# Reviewing mutations in an antibody Fv against a BamE domain protein

The target was an outer membrane protein assembly factor BamE domain-containing protein from Verrucomicrobiota.

Target sequence: MMKAGRLQCVWLALGALLFSCTGERLTPANVDQVTEGMSKKQVESILGPPTSVETKDFMLLKRTTYVYRQSNGTVTVLFKDDKVAAKSSTLPPK

Starting Fv, with the heavy and light chains each numbered sequentially: VH: QVQLQESGPGLVKPSETLSLTCTVSGGSIDDDRLGWTWIRQSPGKGLEWIGHILANGKTYYNPSLKSRLTISIDTSKTQFSLKLSSVTAADTAIYYCVRIDPRENKDIWGQGTMVTVSS VL: DIQMTQSPSSLSASVGDRVTITCQASQDIGFEFNWYQQKPGKAPKLLIYDAVSLQTGVPSRFSGSGSGTDFTFTISSLQPEDIATYFCQHNAESLSAFGGGTKVEIK

Predicted complex (target, then binder):
């Protein structure tokens, strides 16, 4: 068992533990750090792994949406050709 | 600067085929990343998207019009066209041709041309 | 088919008022959504793309918010030149459809 207390939370391969860590990084302040032009890896370093990912093409333009769902709100991040293009948040302000 | 101009008959009889051409000037139409689009607006109704065509000939059609609709592109003439068969009074509208650039988040509209379907 | 339900169909407000228009998509379309302004006798003009992004040259009193199924367009302080019909549009699944429009008037 990895020690998670010092590092916010983390350890092995079970979705439940990753689920706990994801919630801690999804804050209004961290969402504000996500800006146009960022890569998927940069967004994941700020917000953690998304709850779901959807990728579609539009006229050969690749569009990917990261969805972050919590009980108190949802954050969505749009990527065009793997760069942040837009974001939306229903998280309550803090 | 790129400009789009619609042309074709302003009056079409019911059951016939509506045929329009959009001529593109000030640029080429051989970039597959752009959408070459038809949109119409009927009097008293809102806007209705008809379809897109890409430079490679791939088409996307409004499902409600698809059975009557053909959009074509001729990159050597810098033109794309619309054919809508079996027209009725419901097809009376202003028809616009539009270039959509989803990467630059811009569109360029023609001035529109009125087409009336009347016996 | 993805349908767009736009509300209200018309509104009347005073100069300086905050104006809000909504659209609902019949299914989740993410950010594949735009807002247009149309003045009489003119082609529509793109104001907001990707649901939330302001087009170059559009005044900052215009804004868009939302993603997924629920979208909102706001004019923070209505001006006389904002008299127009406003349309939402989806561009999901490489297709498109417009909402029914909202006619905005000054009272």
């Amino acid at each position: 068992m990895m020690k998670a207390g010092r590092l916010q939370c983390v350890w092995l391969a079970l979705g439940a533990l990753l689920f706990s860590c994801t919630g801690e990084r999804l804050t209004p302040a961290n969402v504000d750090q996500v800006t146009e032009g960022m890569s998927k890896k940069q967004v994941e370093s700020i917000l953690g792994p998304p709850t779901s990912v959807e990728t579609k093409d539009f006229m050969l333009l690749k569009r990917t949406t990261y969805v972050y769902r919590q009980s108190n709100g949802t954050v969505t991040v749009l990527f065009k050709d793997d760069k942040v293009a837009a974001k939306s948040s229903t998280l309550p302000p803090k | 600067q790129v400009q789009l101009q619609e042309s074709g008959p302003g009056l079409v009889k019911p059951s016939e085929t509506l045929s329009l051409t959009c001529t593109v000037s000030g640029g080429s139409i051989d970039d597959d990343r752009l959408g070459w689009t038809w949109i119409r607006q009927s009097p008293g109704k809102g806007l209705e998207w008809i379809g897109h065509i890409l430079a490679n000939g791939k088409t996307y059609y409004n499902p409600s019009l698809k059975s009557r609709l053909t959009i074509s592109i001729d990159t050597s003439k810098t033109q794309f066209s619309l054919k809508l068969s079996s027209v009725t009074a419901a097809d009376t509208a202003i028809y616009y041709c539009v270039r959509i650039d989803p990467r630059e988040n811009k569109d360029i509209w023609g001035q529109g041309t009125m087409v009336t379907v009347s016996s | 088919d993805i349908q767009m339900t736009q509300s209200p169909s018309s509104l009347s407000a005073s100069v300086g008022d905050r104006v809000t228009i909504t659209c609902q998509a019949s299914q989740d379309i993410g950010f594949e959504f735009n807002w247009y302004q149309q003045k009489p006798g003119k082609a529509p003009k793109l104001l907001i793309y990707d649901a939330v992004s302001l087009q170059t040259g559009v005044p900052s009193r215009f804004s868009g918010s939302g993603s997924g199924t629920d979208f909102t367009f706001t004019i923070s302080s209505l001006q006389p030149e904002d008299i127009a019909t406003y349309f939402c549009q989806h561009n999901a699944e490489s297709l498109s459809a417009f909402g029914g429009g909202t006619k905005v008037e000054i009272k």

Every structure and outcome described here came from a computational prediction, and none was measured in a laboratory.

## Heavy D32Q

Heavy D32Q, in CDR-H1, performed about as well in silico as the starting Fv, which remained the template, the best design so far and the base for the next variant. The aspartate had only grazed target M59 and L60, and the glutamine did the same. The negative charge therefore seemed to matter little at this edge of the interface.

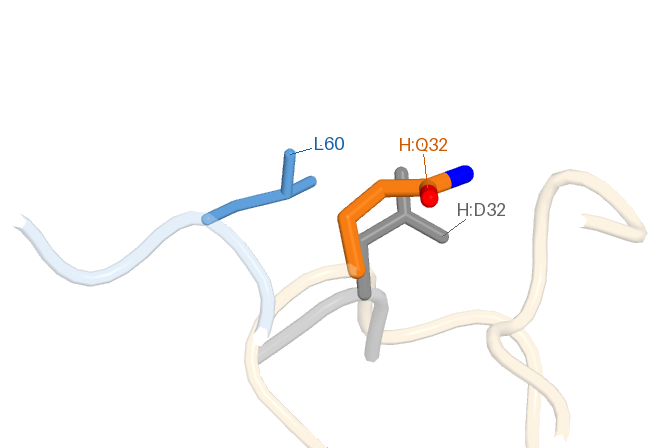
Heavy D32Q is shown near target L60, with the old side chain in gray, the new one in orange and the target in blue. Dashes in these pictures mark polar contacts in a single prediction; a bond that most other predictions lack is treated as absent in the text.

## Heavy G35K and light V52A

Combining heavy G35K in CDR-H1 with light V52A in CDR-L2 weakened the modelled interaction. The lysine lay against target F58 and M59, where glycine had scarcely reached M59, while the alanine gave up the valine's contact with target A86. Elsewhere, heavy H52 came away from target M59, heavy R103 left target L61, and light E32 lost its salt bridge to target R63.

A long, charged side chain may have crowded a hydrophobic patch, but the shortened valine could also have been responsible. Neither mutation was kept.

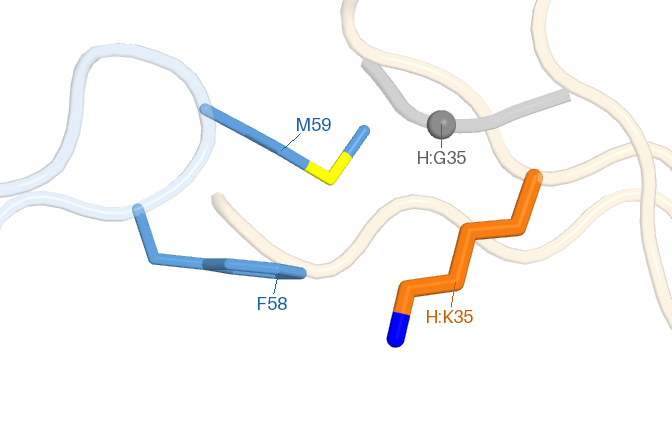
Heavy G35K is shown with target F58 and M59.

## Heavy P102W

With heavy P102W in CDR-H3, the modelled interaction was essentially unchanged. The proline had rested against target F58 and L61, and its backbone had hydrogen-bonded to target K80. Tryptophan kept F58 and exchanged the other contacts for target M59, which heavy Y60 now also met. The large ring apparently redistributed the hydrophobic contact without a net benefit, so the template retained proline.

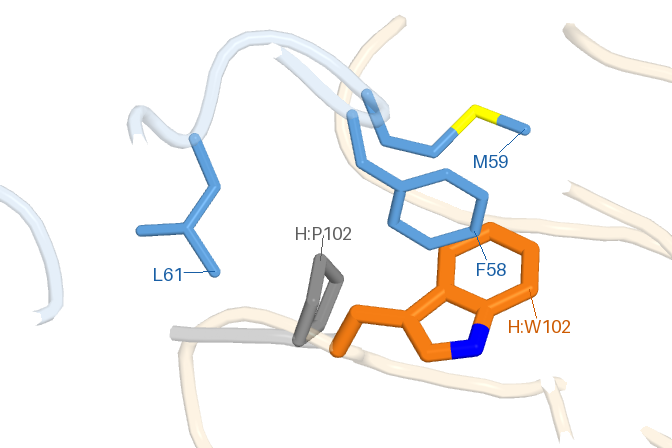
Heavy P102W is shown with target F58, M59 and L61.

## Heavy D32E

The CDR-H1 mutation heavy D32E came out level with the template in silico and was not adopted. Glutamate preserved the charge and added a methylene, yet still only skimmed target M59 and L60. Heavy I100 picked up a contact with target M59, to no evident advantage. Together with the glutamine variant, this suggested that modest changes in length or charge made little difference at heavy position 32.

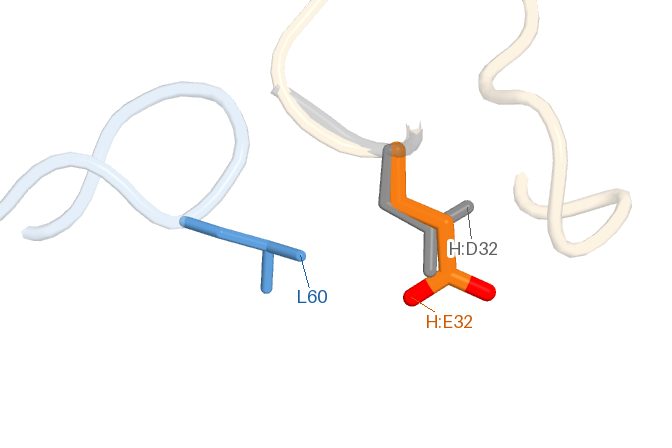
Heavy D32E is shown near target L60.

## Heavy P102F

Heavy P102F left the modelled interaction about where it had been. Like tryptophan at this CDR-H3 position, phenylalanine sat against target F58 and M59, and heavy Y60 joined it on M59. The contact with target L61 and the backbone hydrogen bond to target K80 again disappeared. Both aromatics thus seemed to be tolerated beside these hydrophobic residues, with gains roughly offsetting losses. Proline stayed.

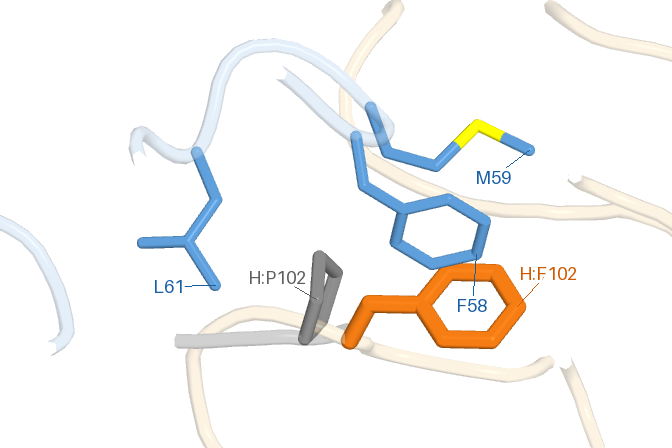
Heavy P102F is shown alongside target F58, M59 and L61.

## Heavy Y60F and light N91P

A variant carrying heavy Y60F in CDR-H2 and light N91P in CDR-L3 roughly matched the template in silico. Neither tyrosine nor phenylalanine at heavy position 60 held a consistent contact with the target. At light position 91, asparagine had brushed target F58 and R63, whereas proline settled against F58. Heavy I100 also reached target M59. The added nonpolar contact brought no clear advantage, and both mutations were left behind.

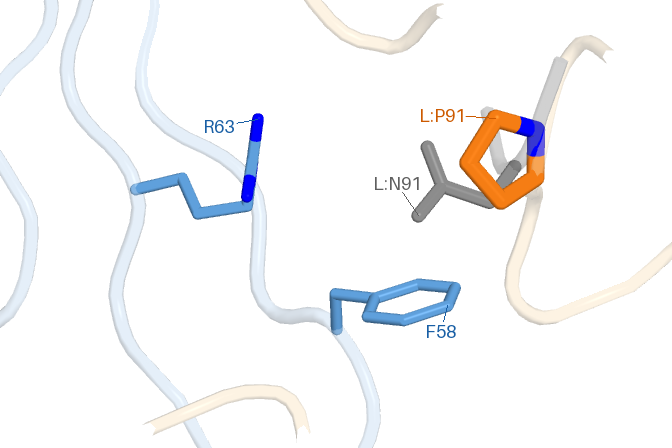
Light N91P is shown with target F58 and R63.

## Light L95S

Light L95S, in CDR-L3, strengthened the modelled interaction and became part of the template. Neither the leucine nor the serine made a lasting contact with the target. The contact that appeared was on the other chain, where heavy R33 came to lie against target L60.

Direct contacts at the mutated position did not explain the gain. A small polar residue might have let the antibody loops settle differently, although that remained conjecture.

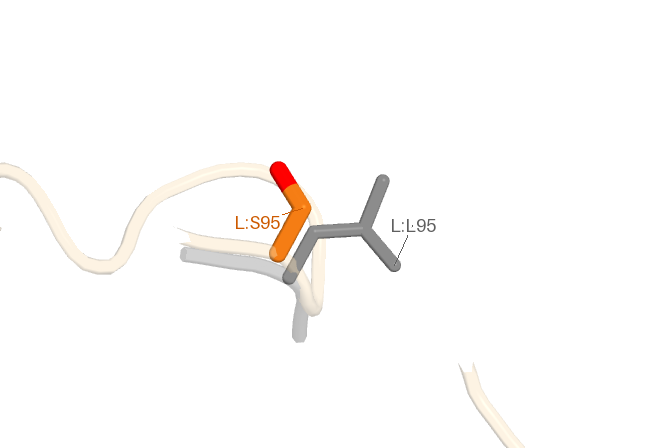
Light L95S is shown with no target residue close enough to be drawn.

## Heavy L54G

The heavy L54G variant, altered in CDR-H2, underperformed the template in silico. Leucine had leaned on target M59, and glycine had no side chain with which to replace that contact. Heavy R33 also lost its hold on target L60. The likely cost was less hydrophobic cover over this target loop, perhaps compounded by a more flexible CDR backbone. The leucine was retained.

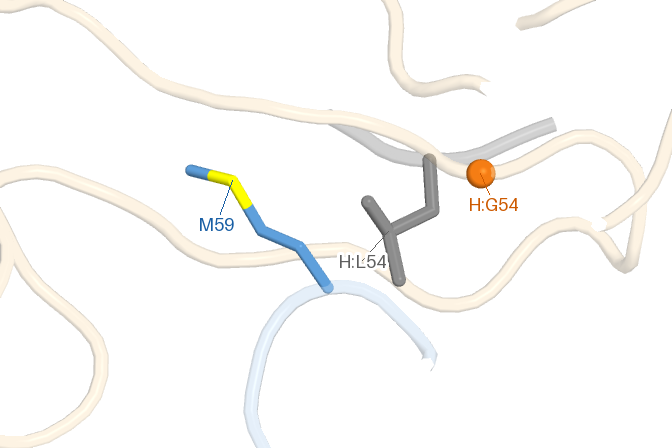
Heavy L54G is shown with target M59.

## Heavy R33K

The modelled interaction got weaker with heavy R33K in CDR-H1. Lysine preserved the arginine's packing against target L60 and even added a hydrogen bond to that residue's backbone. Farther away, however, the backbone of heavy P102 lost its hydrogen bond to target K80, and light E32 lost its salt bridge to target K56.

Positive charge alone was evidently not enough here. The new local bond may have come with a shift that disturbed other parts of the interface. Arginine stayed in the template.

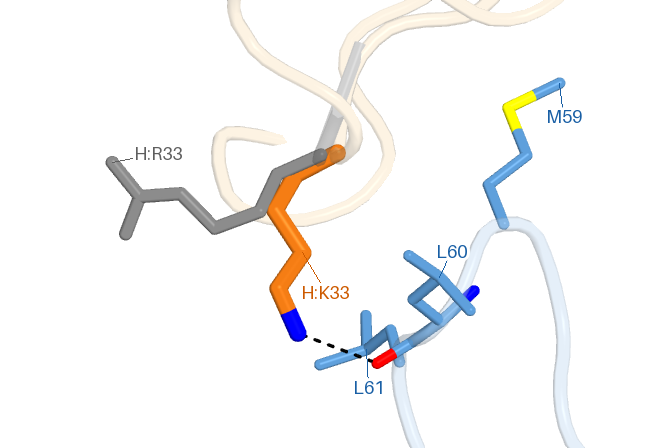
Heavy R33K is shown with target M59, L60 and L61.

## Heavy N105D and light F31W

Heavy N105D in CDR-H3 and light F31W in CDR-L1 together made the modelled interaction much weaker. Locally, both looked reasonable. Aspartate turned the asparagine's hydrogen bond with target K80 into a salt bridge. Tryptophan kept the phenylalanine's contacts with target T76, L78, A86, K87 and S88, and extended to T65. Meanwhile, light N91 gained contact with target F58, but heavy R33 left target L60 and light V52 left target A86.

These changes did not readily explain so large a drop. The bulkier ring may have displaced its neighbors, or the aspartate may have been unfavorable near light D50, which already paired with target K80. The variant could not separate these possibilities, and both mutations were discarded.

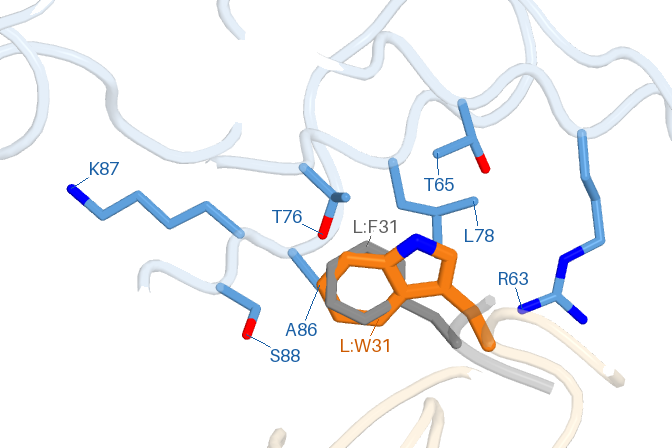
Light F31W is shown with target R63, T65, T76, L78, A86, K87 and S88.

## Light V52A

On its own, light V52A in CDR-L2 underperformed in silico and was not carried forward. Trimming valine to alanine removed the contact with target A86. The salt bridge from light E32 to target K56 and the hydrogen bond from light S67 to target T76 went too, while heavy L54 replaced heavy R33 against target L60.

In this template, the valine appeared to help seat the light chain on the target's strands. The result also meant that the earlier loss with heavy G35K could not be assigned to the lysine.

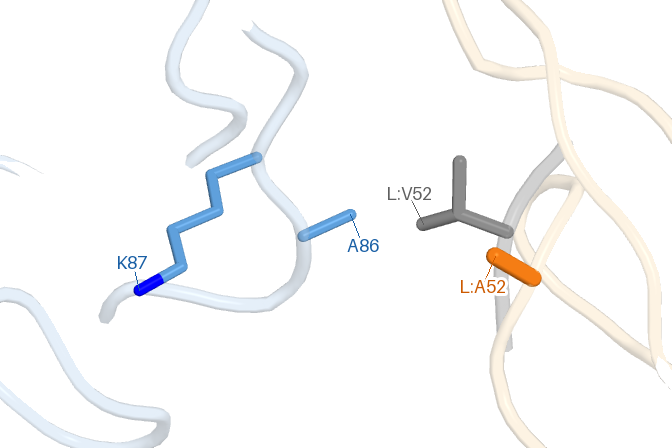
Light V52A is shown beside target A86 and K87.

## Heavy L34M

Heavy L34M, in CDR-H1, gave a weaker modelled interaction, so leucine remained. Both side chains made only glancing contact with target M59, but in the variant the adjacent heavy R33 no longer rested on target L60. The effect was probably indirect: branched leucine may have supported the shape of the loop better than flexible methionine.

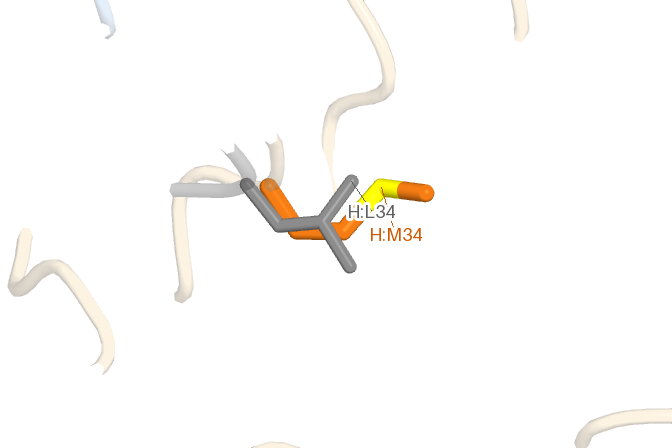
Heavy L34M is shown with no target residue near enough to appear.

## Light A92D

Light A92D, in CDR-L3, outperformed the template in silico and was carried forward. Alanine had made no regular contact, and aspartate only lightly met target K56 and F58. Next door, light E93 began to pack against target F58 and hydrogen-bond to the backbone of target M59, while light F31 reached target T65. Heavy P102 gave up its contact with target L61 and its backbone bond to target K80.

A negative charge near target K56 plausibly drew CDR-L3 into a more useful position, with gains that outweighed the losses in CDR-H3.

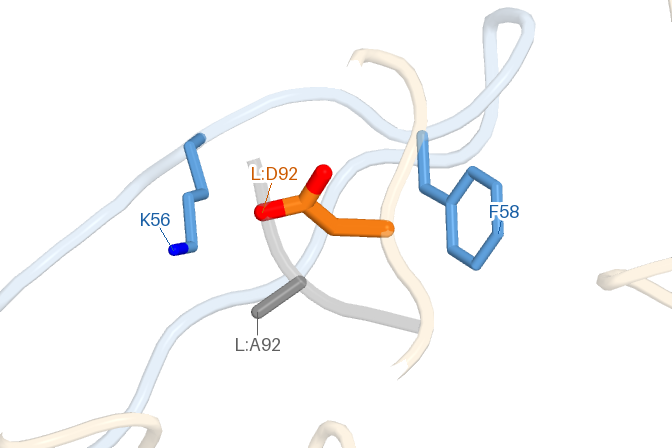
Light A92D is shown with target K56 and F58.

## Heavy N105Q

The CDR-H3 mutation heavy N105Q made no appreciable difference to the modelled interaction. The longer amide lost the asparagine's hydrogen bond to target K80 and remained only loosely in touch with it. The backbone of light F31 gained a hydrogen bond to target R63, and light V52 slipped off target A86. Either the lost contacts were dispensable in this template or the new bond compensated for them. Asparagine was kept.

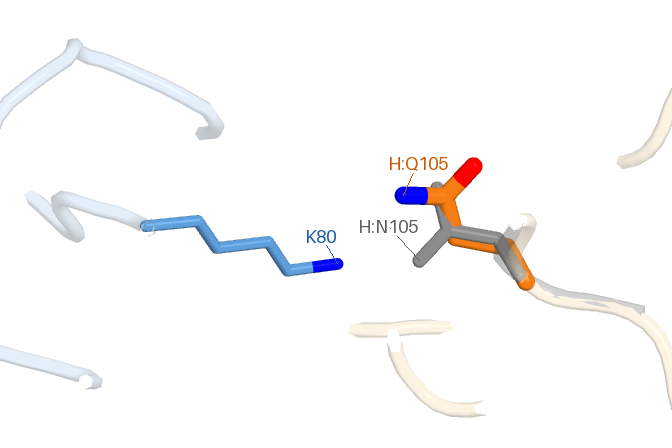
Heavy N105Q is shown with target K80.

## Light G30L and light F31L

The modelled interaction got stronger when light G30L and light F31L were introduced together in CDR-L1, and this variant became the template. Where glycine had made no stable contact, light L30 lay against target E54 and T65. Light L31 touched only target T76, whereas the phenylalanine had also spanned T65, V77, L78, A86, K87 and S88.

Around them, light D28 formed a salt bridge with target R69. In the framework, the backbone of light G66 hydrogen-bonded to target S88, and light S67 packed against target T76. Light V52 lost target A86. Spreading hydrophobic bulk over adjacent positions may have let the light chain fit the strands better, although neither mutation could be credited alone.

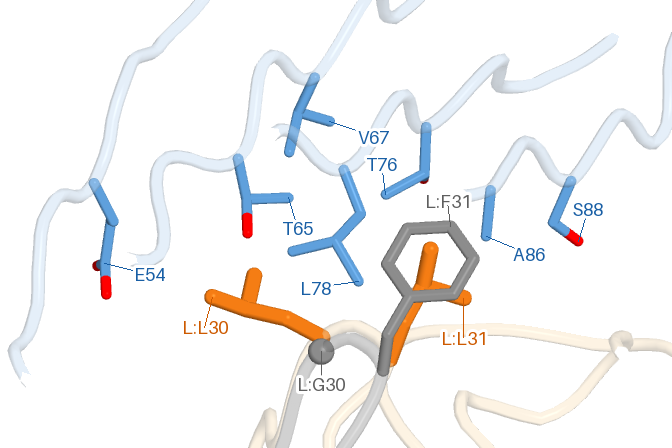
Light G30L and light F31L are shown with target E54, T65, V67, T76, L78, A86 and S88.

## Light L30I

Light L30I, in CDR-L1, underperformed the template by a wide margin in silico and was rejected. Isoleucine met target E54 and T65 just as leucine had, but light E32 stopped packing against target K56, as did light S67 against target T76.

Those losses seemed modest for such a large effect. Isoleucine branches closer to the backbone than leucine, which may have changed the loop's conformation or its angle against the strands.

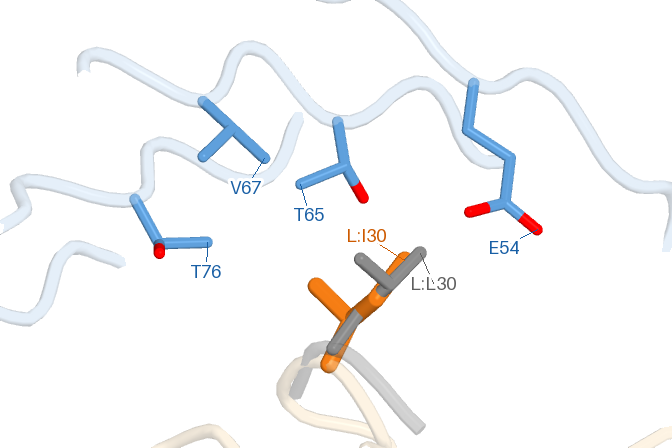
Light L30I is shown with target E54, T65, V67 and T76.

## The resulting design

The best design overall carried light G30L, F31L, A92D and L95S, with the heavy chain unchanged. It far outperformed the starting Fv in silico, and its interface was predicted with confidence.

Final Fv: VH: QVQLQESGPGLVKPSETLSLTCTVSGGSIDDDRLGWTWIRQSPGKGLEWIGHILANGKTYYNPSLKSRLTISIDTSKTQFSLKLSSVTAADTAIYYCVRIDPRENKDIWGQGTMVTVSS VL: DIQMTQSPSSLSASVGDRVTITCQASQDILLEFNWYQQKPGKAPKLLIYDAVSLQTGVPSRFSGSGSGTDFTFTISSLQPEDIATYFCQHNDESSSAFGGGTKVEIK

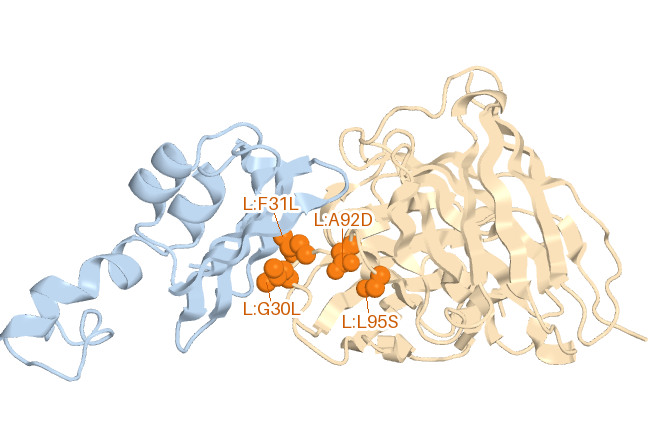
The whole final complex is shown with the target in pale blue, the Fv in pale orange and the side chains that differ from the start as orange spheres.

## What the predictions favored against this target

The predictions favored hydrophobic cover over target F58 to L61. In the final model, heavy H52, L54 and P102 gathered around target M59, heavy R33 lay on target L60, and heavy R103 lay on target L61. Heavy P102 and light E93 covered target F58. Heavy R103 and light E93 also hydrogen-bonded to the backbone of this loop. Heavy position 54 did better with leucine than glycine, and position 33 with arginine than lysine, while position 102 accepted proline or an aromatic ring.

Along the strands, the favored design set acidic light-chain residues against basic target residues: light D28 against R69, light E32 and D92 against K56, and light D50 against R63 and K80. Heavy R103 supplied the opposite pairing with target D81. Leucines at light positions 30 and 31 suited the surface around target E54, T65 and T76, with framework support from light G66 and S67. Serine was preferred to leucine at light position 95 despite having no steady contact of its own.

The predictions argued most strongly against isoleucine at light position 30 and the combination of heavy N105D with light F31W. They also disfavored heavy L34M and, at least before CDR-L1 was altered, light V52A with or without heavy G35K. Neither a conservative substitution nor an added local contact was reliably safe, and every variant that underperformed had also lost contacts away from the mutated residues.